A minibinder for a DUF86 domain-containing protein

We began with a minibinder of 64 residues, two helices joined by a loop, which had no settled way of sitting on its target, a DUF86 domain-containing protein from Bacteroidota. All the structures and binding effects here were computed, and none was checked by experiment.

The target: MSKSHIVYLQHILQECCYVTSVVTDSLPMYQFLSDETLKRAVTRSLEIIGEATKKIPADVKYEWNDISWKQMAGMRDKLIHDYMGVNYLIVWDVAKNIIPVLIPQIEAIIDKEKENRINR

The starting binder: DEVDEELRALRREFDEFERDMFEAIENGEYPGPLGDNSEDSFQRRGRRLASAYQRAKRRRARRR

Predicted structure:
């Protein structure tokens, strides 16, 4: 049923909120890169976000085109370097510079989609 | 010791790199991590610093 896209949006939001709760404005890059548990946890959250993004229907993506949906859906491929494993600098950069901007955008989509369901 | 001094110097380079990146973002000079940045100097500088830091950490761990 069409309810599943709201669930994927909620999963994206949940992972974004986790990421910002652990990669704060005050966390220096070298601290993140030296924390093996944290950088793996954040990498997993970004992978979940990317996979969930692939499940969002095209009509929702078209309506909210300020979000770079193709870049988000391709995030897993961007994070992985064939010979080096995960590129944790990109992980940190996305967590620090992309995810906080995404949160209010995803919240707005969820609110609008819930209102549409109730009103219709 | 020398490895600890190296790690402290690399931490300072990371702090400077982070400040430079935020400034470039504010000025519209950095396209971000998910764009086409295969030739991006910030990505190259960051990878170099990350590699050097990991190598220094491994050297410290093996010596202790």

Each round changed the best design so far, which we will call the parent.

1. Versus the parent, F17L/F22L was predicted to bind about equally well. Two aromatic rings on the binder's first helix became smaller leucines, but neither design could be placed reliably, leaving no contacts to compare. The starting design remained the parent.

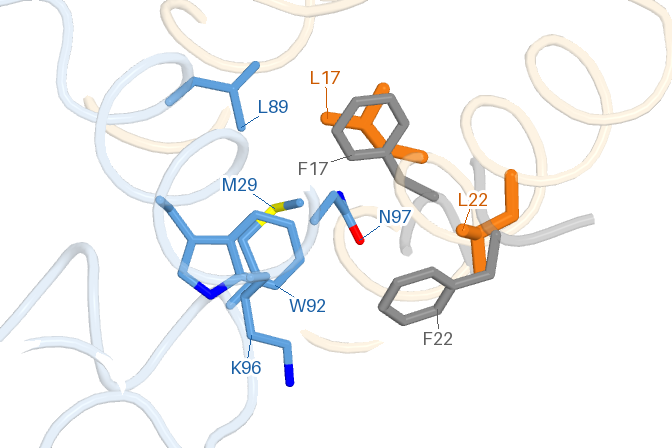
F17L/F22L, with old side chains in gray, new ones in orange, and target residues, including Met29, Leu89 and Trp92, in blue. Each close-up shows one of several predicted models, with close polar atoms joined by dashes; the text follows the consensus of the predictions, so the two can differ.

2. L34Q, it seemed, left predicted affinity far higher. The binder now took up a definite position, although Gln34, in its loop, made no lasting contact with the target. Replacing a greasy side chain with a polar one may have favored a different loop arrangement, but the contacts did not explain the gain. L34Q was carried forward.

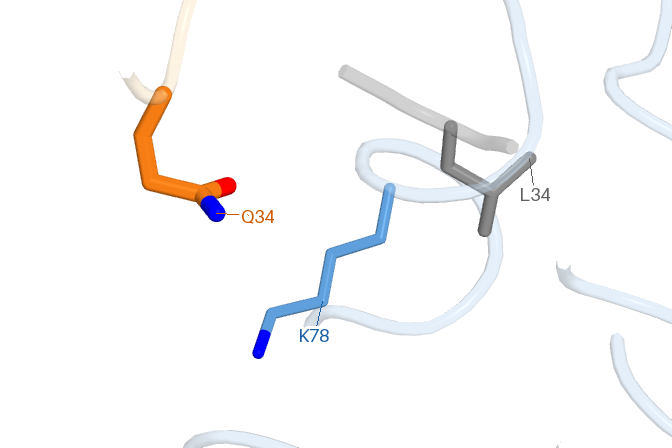
L34Q and target Lys78, with the earlier binder laid onto the variant's pose.

3. With Q54L made, binding was expected to be far poorer. Gln54, on the binder's second helix, had rested against target Ser34 and hydrogen-bonded to its backbone. Leucine cannot make that bond, and the variant had no clear placement, so this parent may have depended on it.

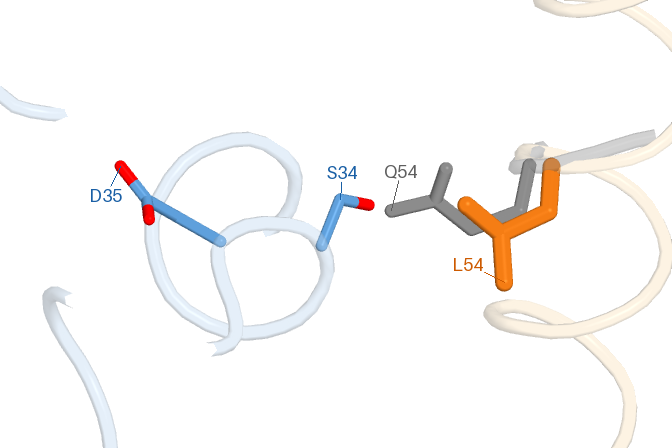
Q54L laid onto the parent's pose, with target Ser34 and Asp35.

4. Compared with the parent, G46E was predicted to bind far worse. Gly46, on the binder's second helix, had no consistent target contact, yet the pose became uncertain without it. Perhaps there was no room for a long, charged side chain.

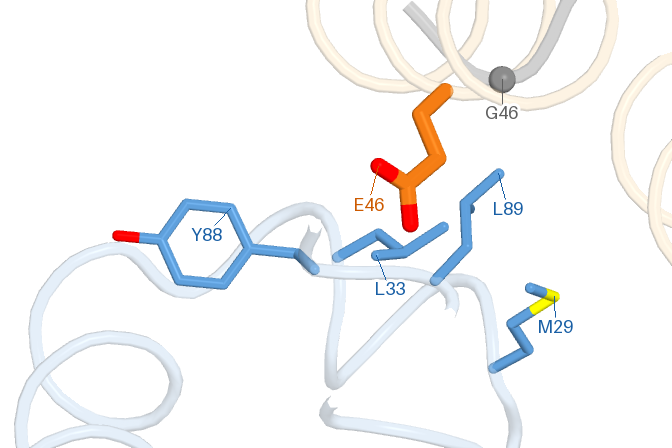
G46E laid onto the parent's pose, with target Met29, Leu33, Tyr88 and Leu89.

5. M21G appeared to leave computed affinity far lower. Met21, on the binder's first helix, had nestled against target Met29 and Leu89. Glycine offers no side chain to cover that hydrophobic patch and also tends to loosen helices; either could explain why the binder no longer settled.

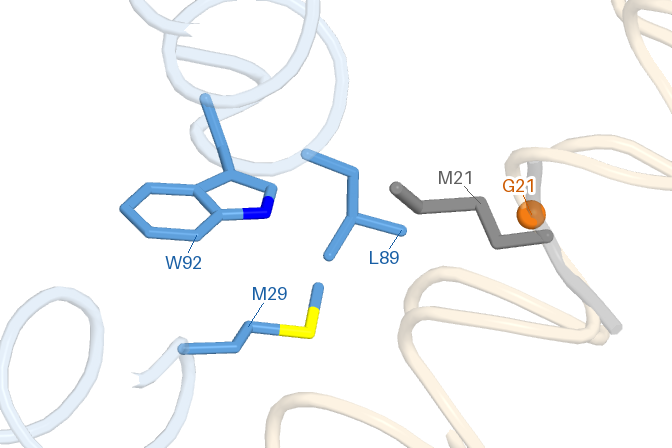
M21G laid onto the parent's pose, with target Met29, Leu89 and Trp92.

6. Once Q54H was made, predicted binding was much poorer. The pose in which binder Gln54 bonded to target Ser34 gave way to no dependable one. Histidine can form hydrogen bonds too, so in this parent glutamine's reach and flexibility may have mattered as well as its polarity.

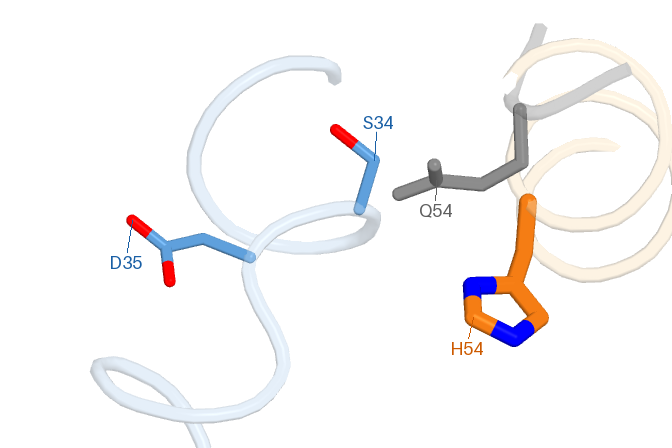
Q54H, with target Ser34 and Asp35.

7. Against the parent, F22L was modelled as binding far worse. The ring of binder Phe22 had lain against target Trp92 and Asp93, and with leucine the placement became unreliable. A smaller, branched side chain probably could not replace that broad aromatic face.

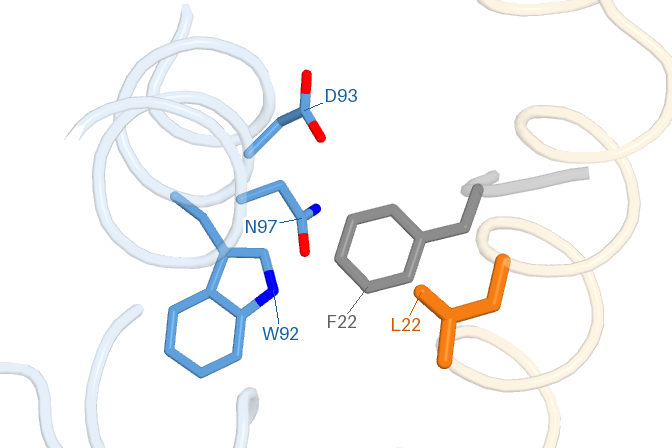
F22L, with target Trp92, Asp93 and Asn97.

8. It seemed that D36N/N37Y/E39M left predicted affinity far lower. In the binder's loop, Asp36 had no regular partner, Asn37 grazed target Asp82 and Tyr83, and Glu39 leaned on target Met84. The variant shed two negative charges, gained a bulky ring and lost its defined pose, with no single change clearly responsible.

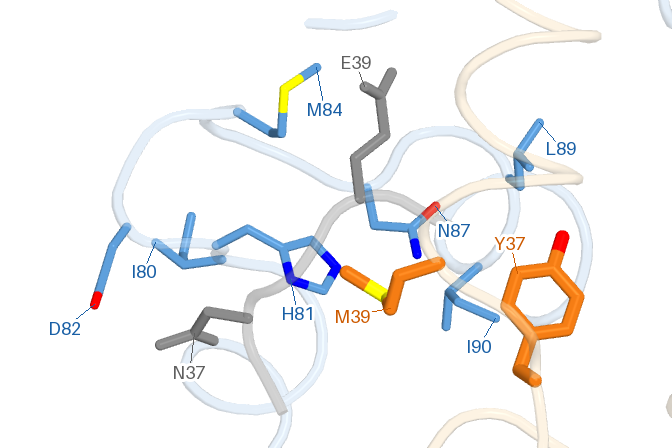
N37Y/E39M laid onto the parent's pose, with target residues including Asp82, Met84 and Asn87.

9. With F17L/E18D/A50L made, binding was expected to be far better. On the binder's second helix, Ala50 had only brushed target Leu33, whereas Leu50 sat against both Leu33 and Ser34. On the first helix, the shorter Asp18 kept glutamate's contact with target Met29 and hydrogen bond to target Trp92, and now also packed against that tryptophan. Binder Leu17 kept target Met29 but gave up Leu89. Elsewhere, binder Phe22 traded target Trp92 and Asp93 for Asn97, and binder Tyr30 left target Leu89. A closer fit at binder positions 18 and 50 was a plausible reason, though neither was tested alone. All three changes were carried forward.

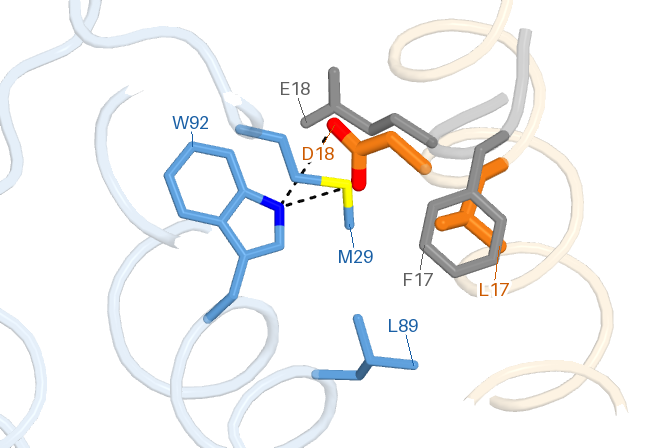
F17L/E18D, with target Met29, Leu89 and Trp92.

10. Versus the new parent, P33F/G46E/Q54L was predicted to bind far worse. Binder Pro33, in the loop, and Gly46 had no persistent contacts, while Gln54 by now only skimmed target Ser34. The variant could not be placed with confidence. G46E and Q54L had each hurt an earlier parent, making them suspects, but the effects could not be separated here.

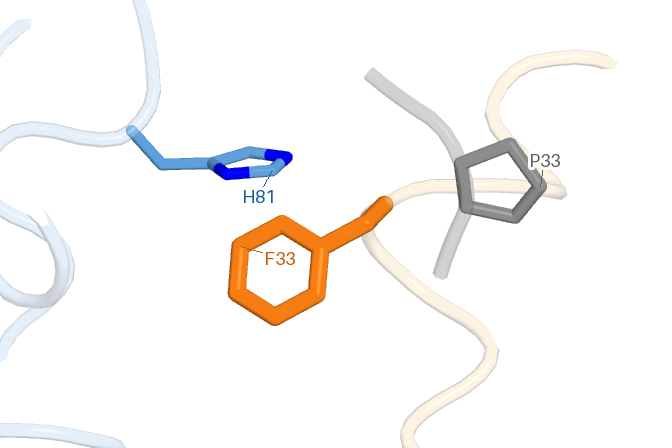
P33F laid onto the parent's pose, with target His81.

11. F42L/Q43E/Q54L appeared to leave modelled affinity lower, though the binder kept a defined pose. On its second helix, Leu42 and Leu54 touched target Leu89 and Ser34, respectively, as lightly as their predecessors had. Glu43 hydrogen-bonded to target Asn87 where glutamine had packed against it. The new bond may not have repaid the cost of bringing a charge to the interface, but the contacts gave no clear answer.

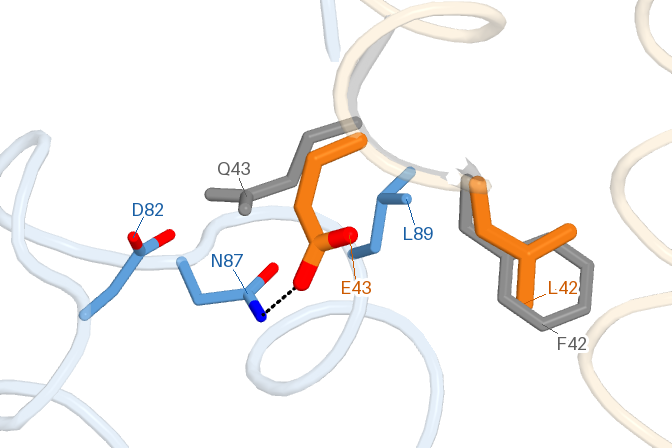
F42L/Q43E, with target Asp82, Asn87 and Leu89.

12. Once R11K/I25A/N37G was made, predicted binding was poorer. On the binder's first helix, Lys11 preserved arginine's contact with target Tyr30, but Ala25 no longer reached target Asp93 as isoleucine had. In the loop, Gly37 kept only a trace of asparagine's contact with target Tyr83, and binder Tyr30 lost its hydrogen bond to target Asn87. Together, the shorter side chains probably thinned the interface.

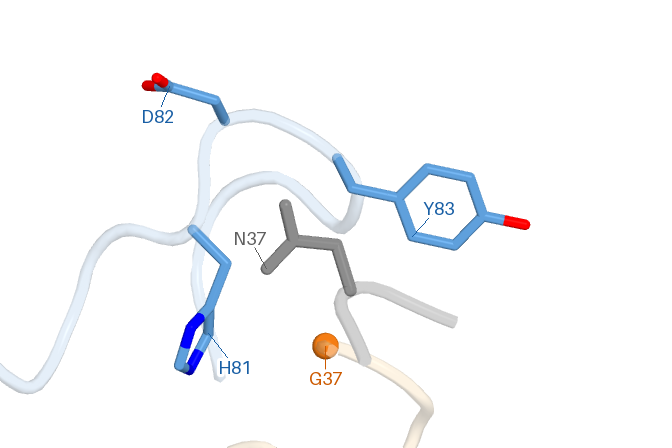
N37G, with target His81, Asp82 and Tyr83.

13. Compared with the parent, F14L/F22V/Q43H was computed to bind far worse. Phe14, on the binder's first helix, had spanned target Met29, Tyr30 and Leu33, while binder Phe22 met target Asn97 and binder Gln43 met target Asn87. No reliable pose remained. Losing two large rings was a likely cause, although the histidine could have contributed.

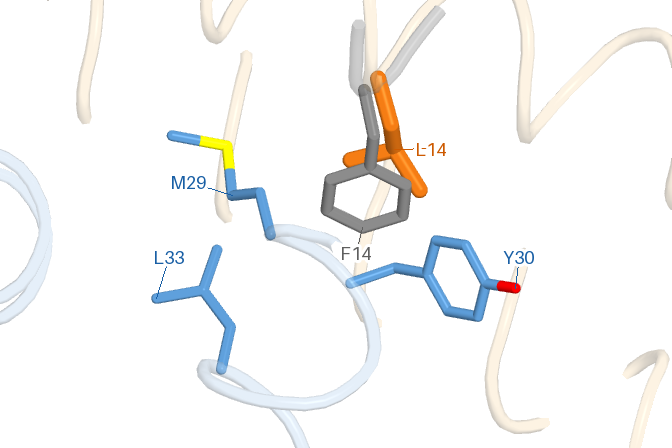
F14L laid onto the parent's pose, with target Met29, Tyr30 and Leu33.

14. L17M/F22H/Y30I, it seemed, left predicted affinity far lower. The binder's Tyr30 had hydrogen-bonded to target Asn87 while resting on target Ile90, a double role that isoleucine cannot fill. The binder side chains facing target Met29 and Asn97, Leu17 and Phe22, changed too, so the loss of a clear pose could not be assigned to one position.

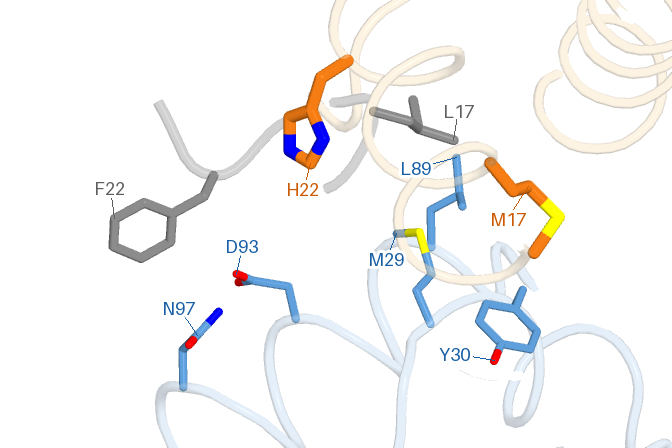
L17M/F22H laid onto the parent's pose, with target residues including Met29, Asp93 and Asn97.

15. With F22W/D40S/Q43M made, binding was expected to be far poorer. Binder Phe22 had contacted target Asn97, while target Asn87 was met by binder Gln43 and, faintly, by loop residue Asp40. The variant found no definite position. Tryptophan may have been too bulky, or the less polar surroundings may have suited target Asn87 poorly.

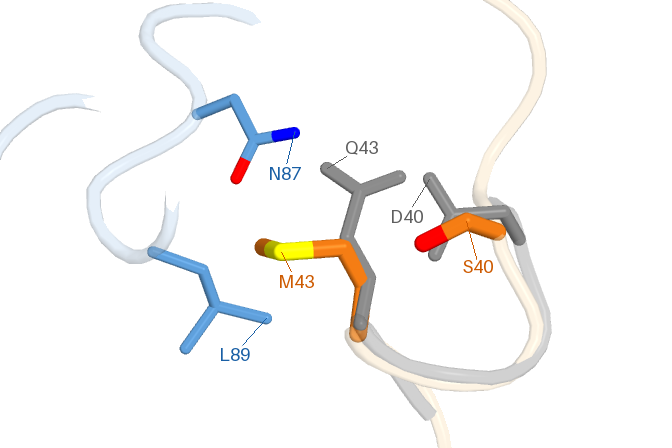
D40S/Q43M laid onto the parent's pose, with target Asn87 and Leu89.

16. Against the parent, P33F/F42L was predicted to bind far worse. Unlike proline, binder Phe33 reached target Met75, Lys78, Ile90 and Val94, while Leu42 lost phenylalanine's light touch on target Leu89. The binder also shifted: its Tyr30 lost the hydrogen bond to target Asn87, its Gln43 stopped packing there, and its Leu50 left target Ser34. The new contacts apparently did not make up for those surrendered.

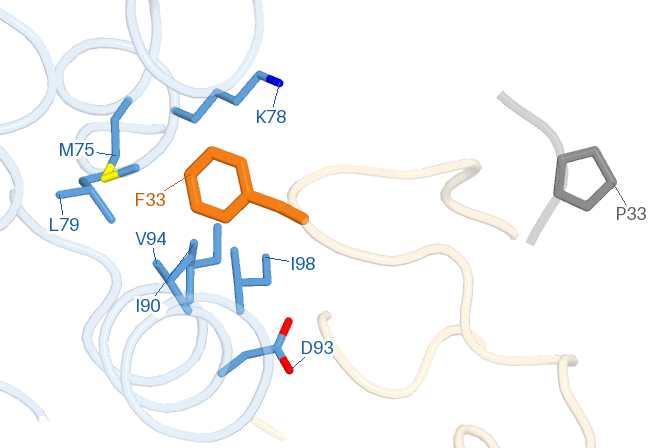
P33F and target residues including Met75, Lys78, Ile90 and Val94, with the earlier binder laid onto the variant's pose.

17. It seemed that M21L/P33F left computed affinity higher. Binder Leu21 covered target Leu89 as methionine had, and Phe33 added contacts with target Lys78 and Ile90 that proline had lacked. An aromatic ring suits both isoleucine and the hydrocarbon stem of lysine, and this time, with binder Phe42 retained, the pose held. That added packing plausibly helped, though Leu21 may have shared the credit. Both changes were carried forward.

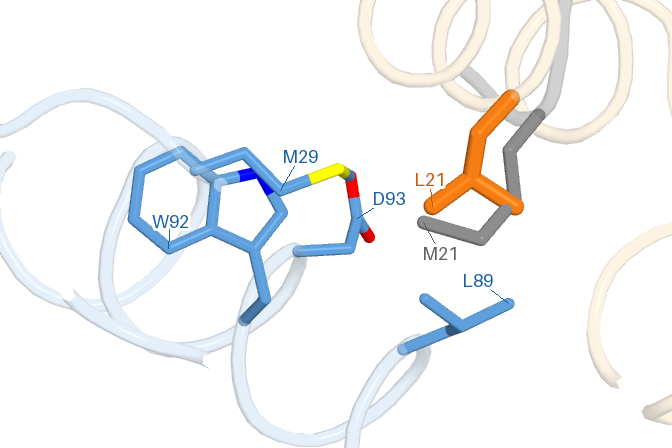
M21L, with target Met29, Leu89, Trp92 and Asp93.

18. Once F14M/F33L/Q43Y was made, predicted binding was far poorer. The binder lost the Phe14 ring that covered target Met29, Tyr30 and Leu33, and the Phe33 ring against target Lys78 and Ile90, while a bulkier tyrosine replaced the glutamine beside target Asn87. Any of these might have caused the uncertain placement that followed, and the parent was kept.

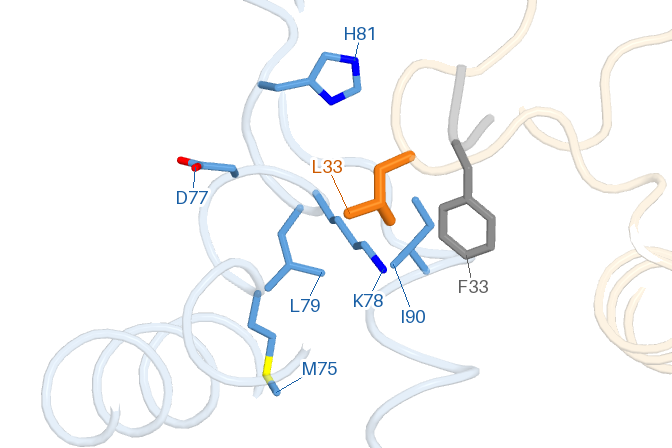
F33L laid onto the parent's pose, with target residues including Lys78, His81 and Ile90.

The best design came from round 17 and carried F17L/E18D/M21L/P33F/L34Q/A50L. It had a confidently modelled interface and was predicted to bind far better than the start.

Its sequence: DEVDEELRALRREFDELDRDLFEAIENGEYPGFQGDNSEDSFQRRGRRLLSAYQRAKRRRARRR

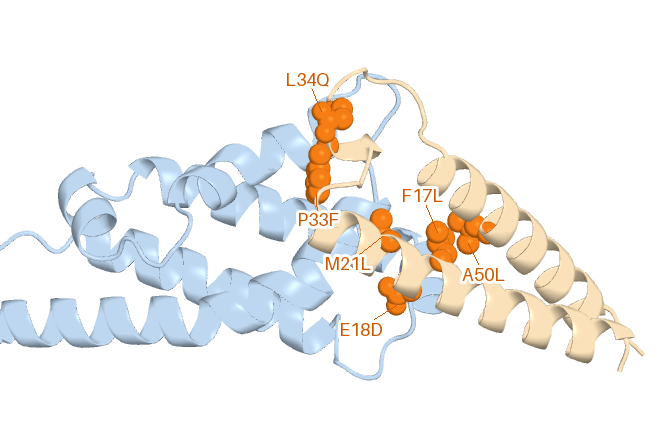
The whole final complex, with the target pale blue, the binder pale orange and side chains that differ from the start as orange spheres.

So what did this target want from a binder? The predictions favored hydrophobic cover for its helices: an aromatic binder Phe14 over target Met29, Tyr30 and Leu33, and leucines at binder positions 17, 21 and 50 against target Met29, Leu89 and Leu33, respectively. Around these, the binder's Phe22 lay on target Asn97, its Ile25 on Asp93, its Arg11 and Tyr53 on Tyr30, and its Phe33 on Lys78 and Ile90.

They also favored a few polar side chains: binder Asp18 hydrogen-bonding to target Trp92, binder Tyr30 and Gln43 meeting target Asn87, and glutamine over leucine at binder position 34, despite its lack of a steady partner. Many of these preferences rested on grouped changes. The clearest things to avoid, each predicted to hurt alone in an early parent, were glycine at binder position 21, leucine at 22, glutamate at 46, and leucine or histidine at 54. More tentatively, the predictions argued against shrinking binder Phe14, Ile25 or Phe42, and against gaining new contacts at the expense of established ones.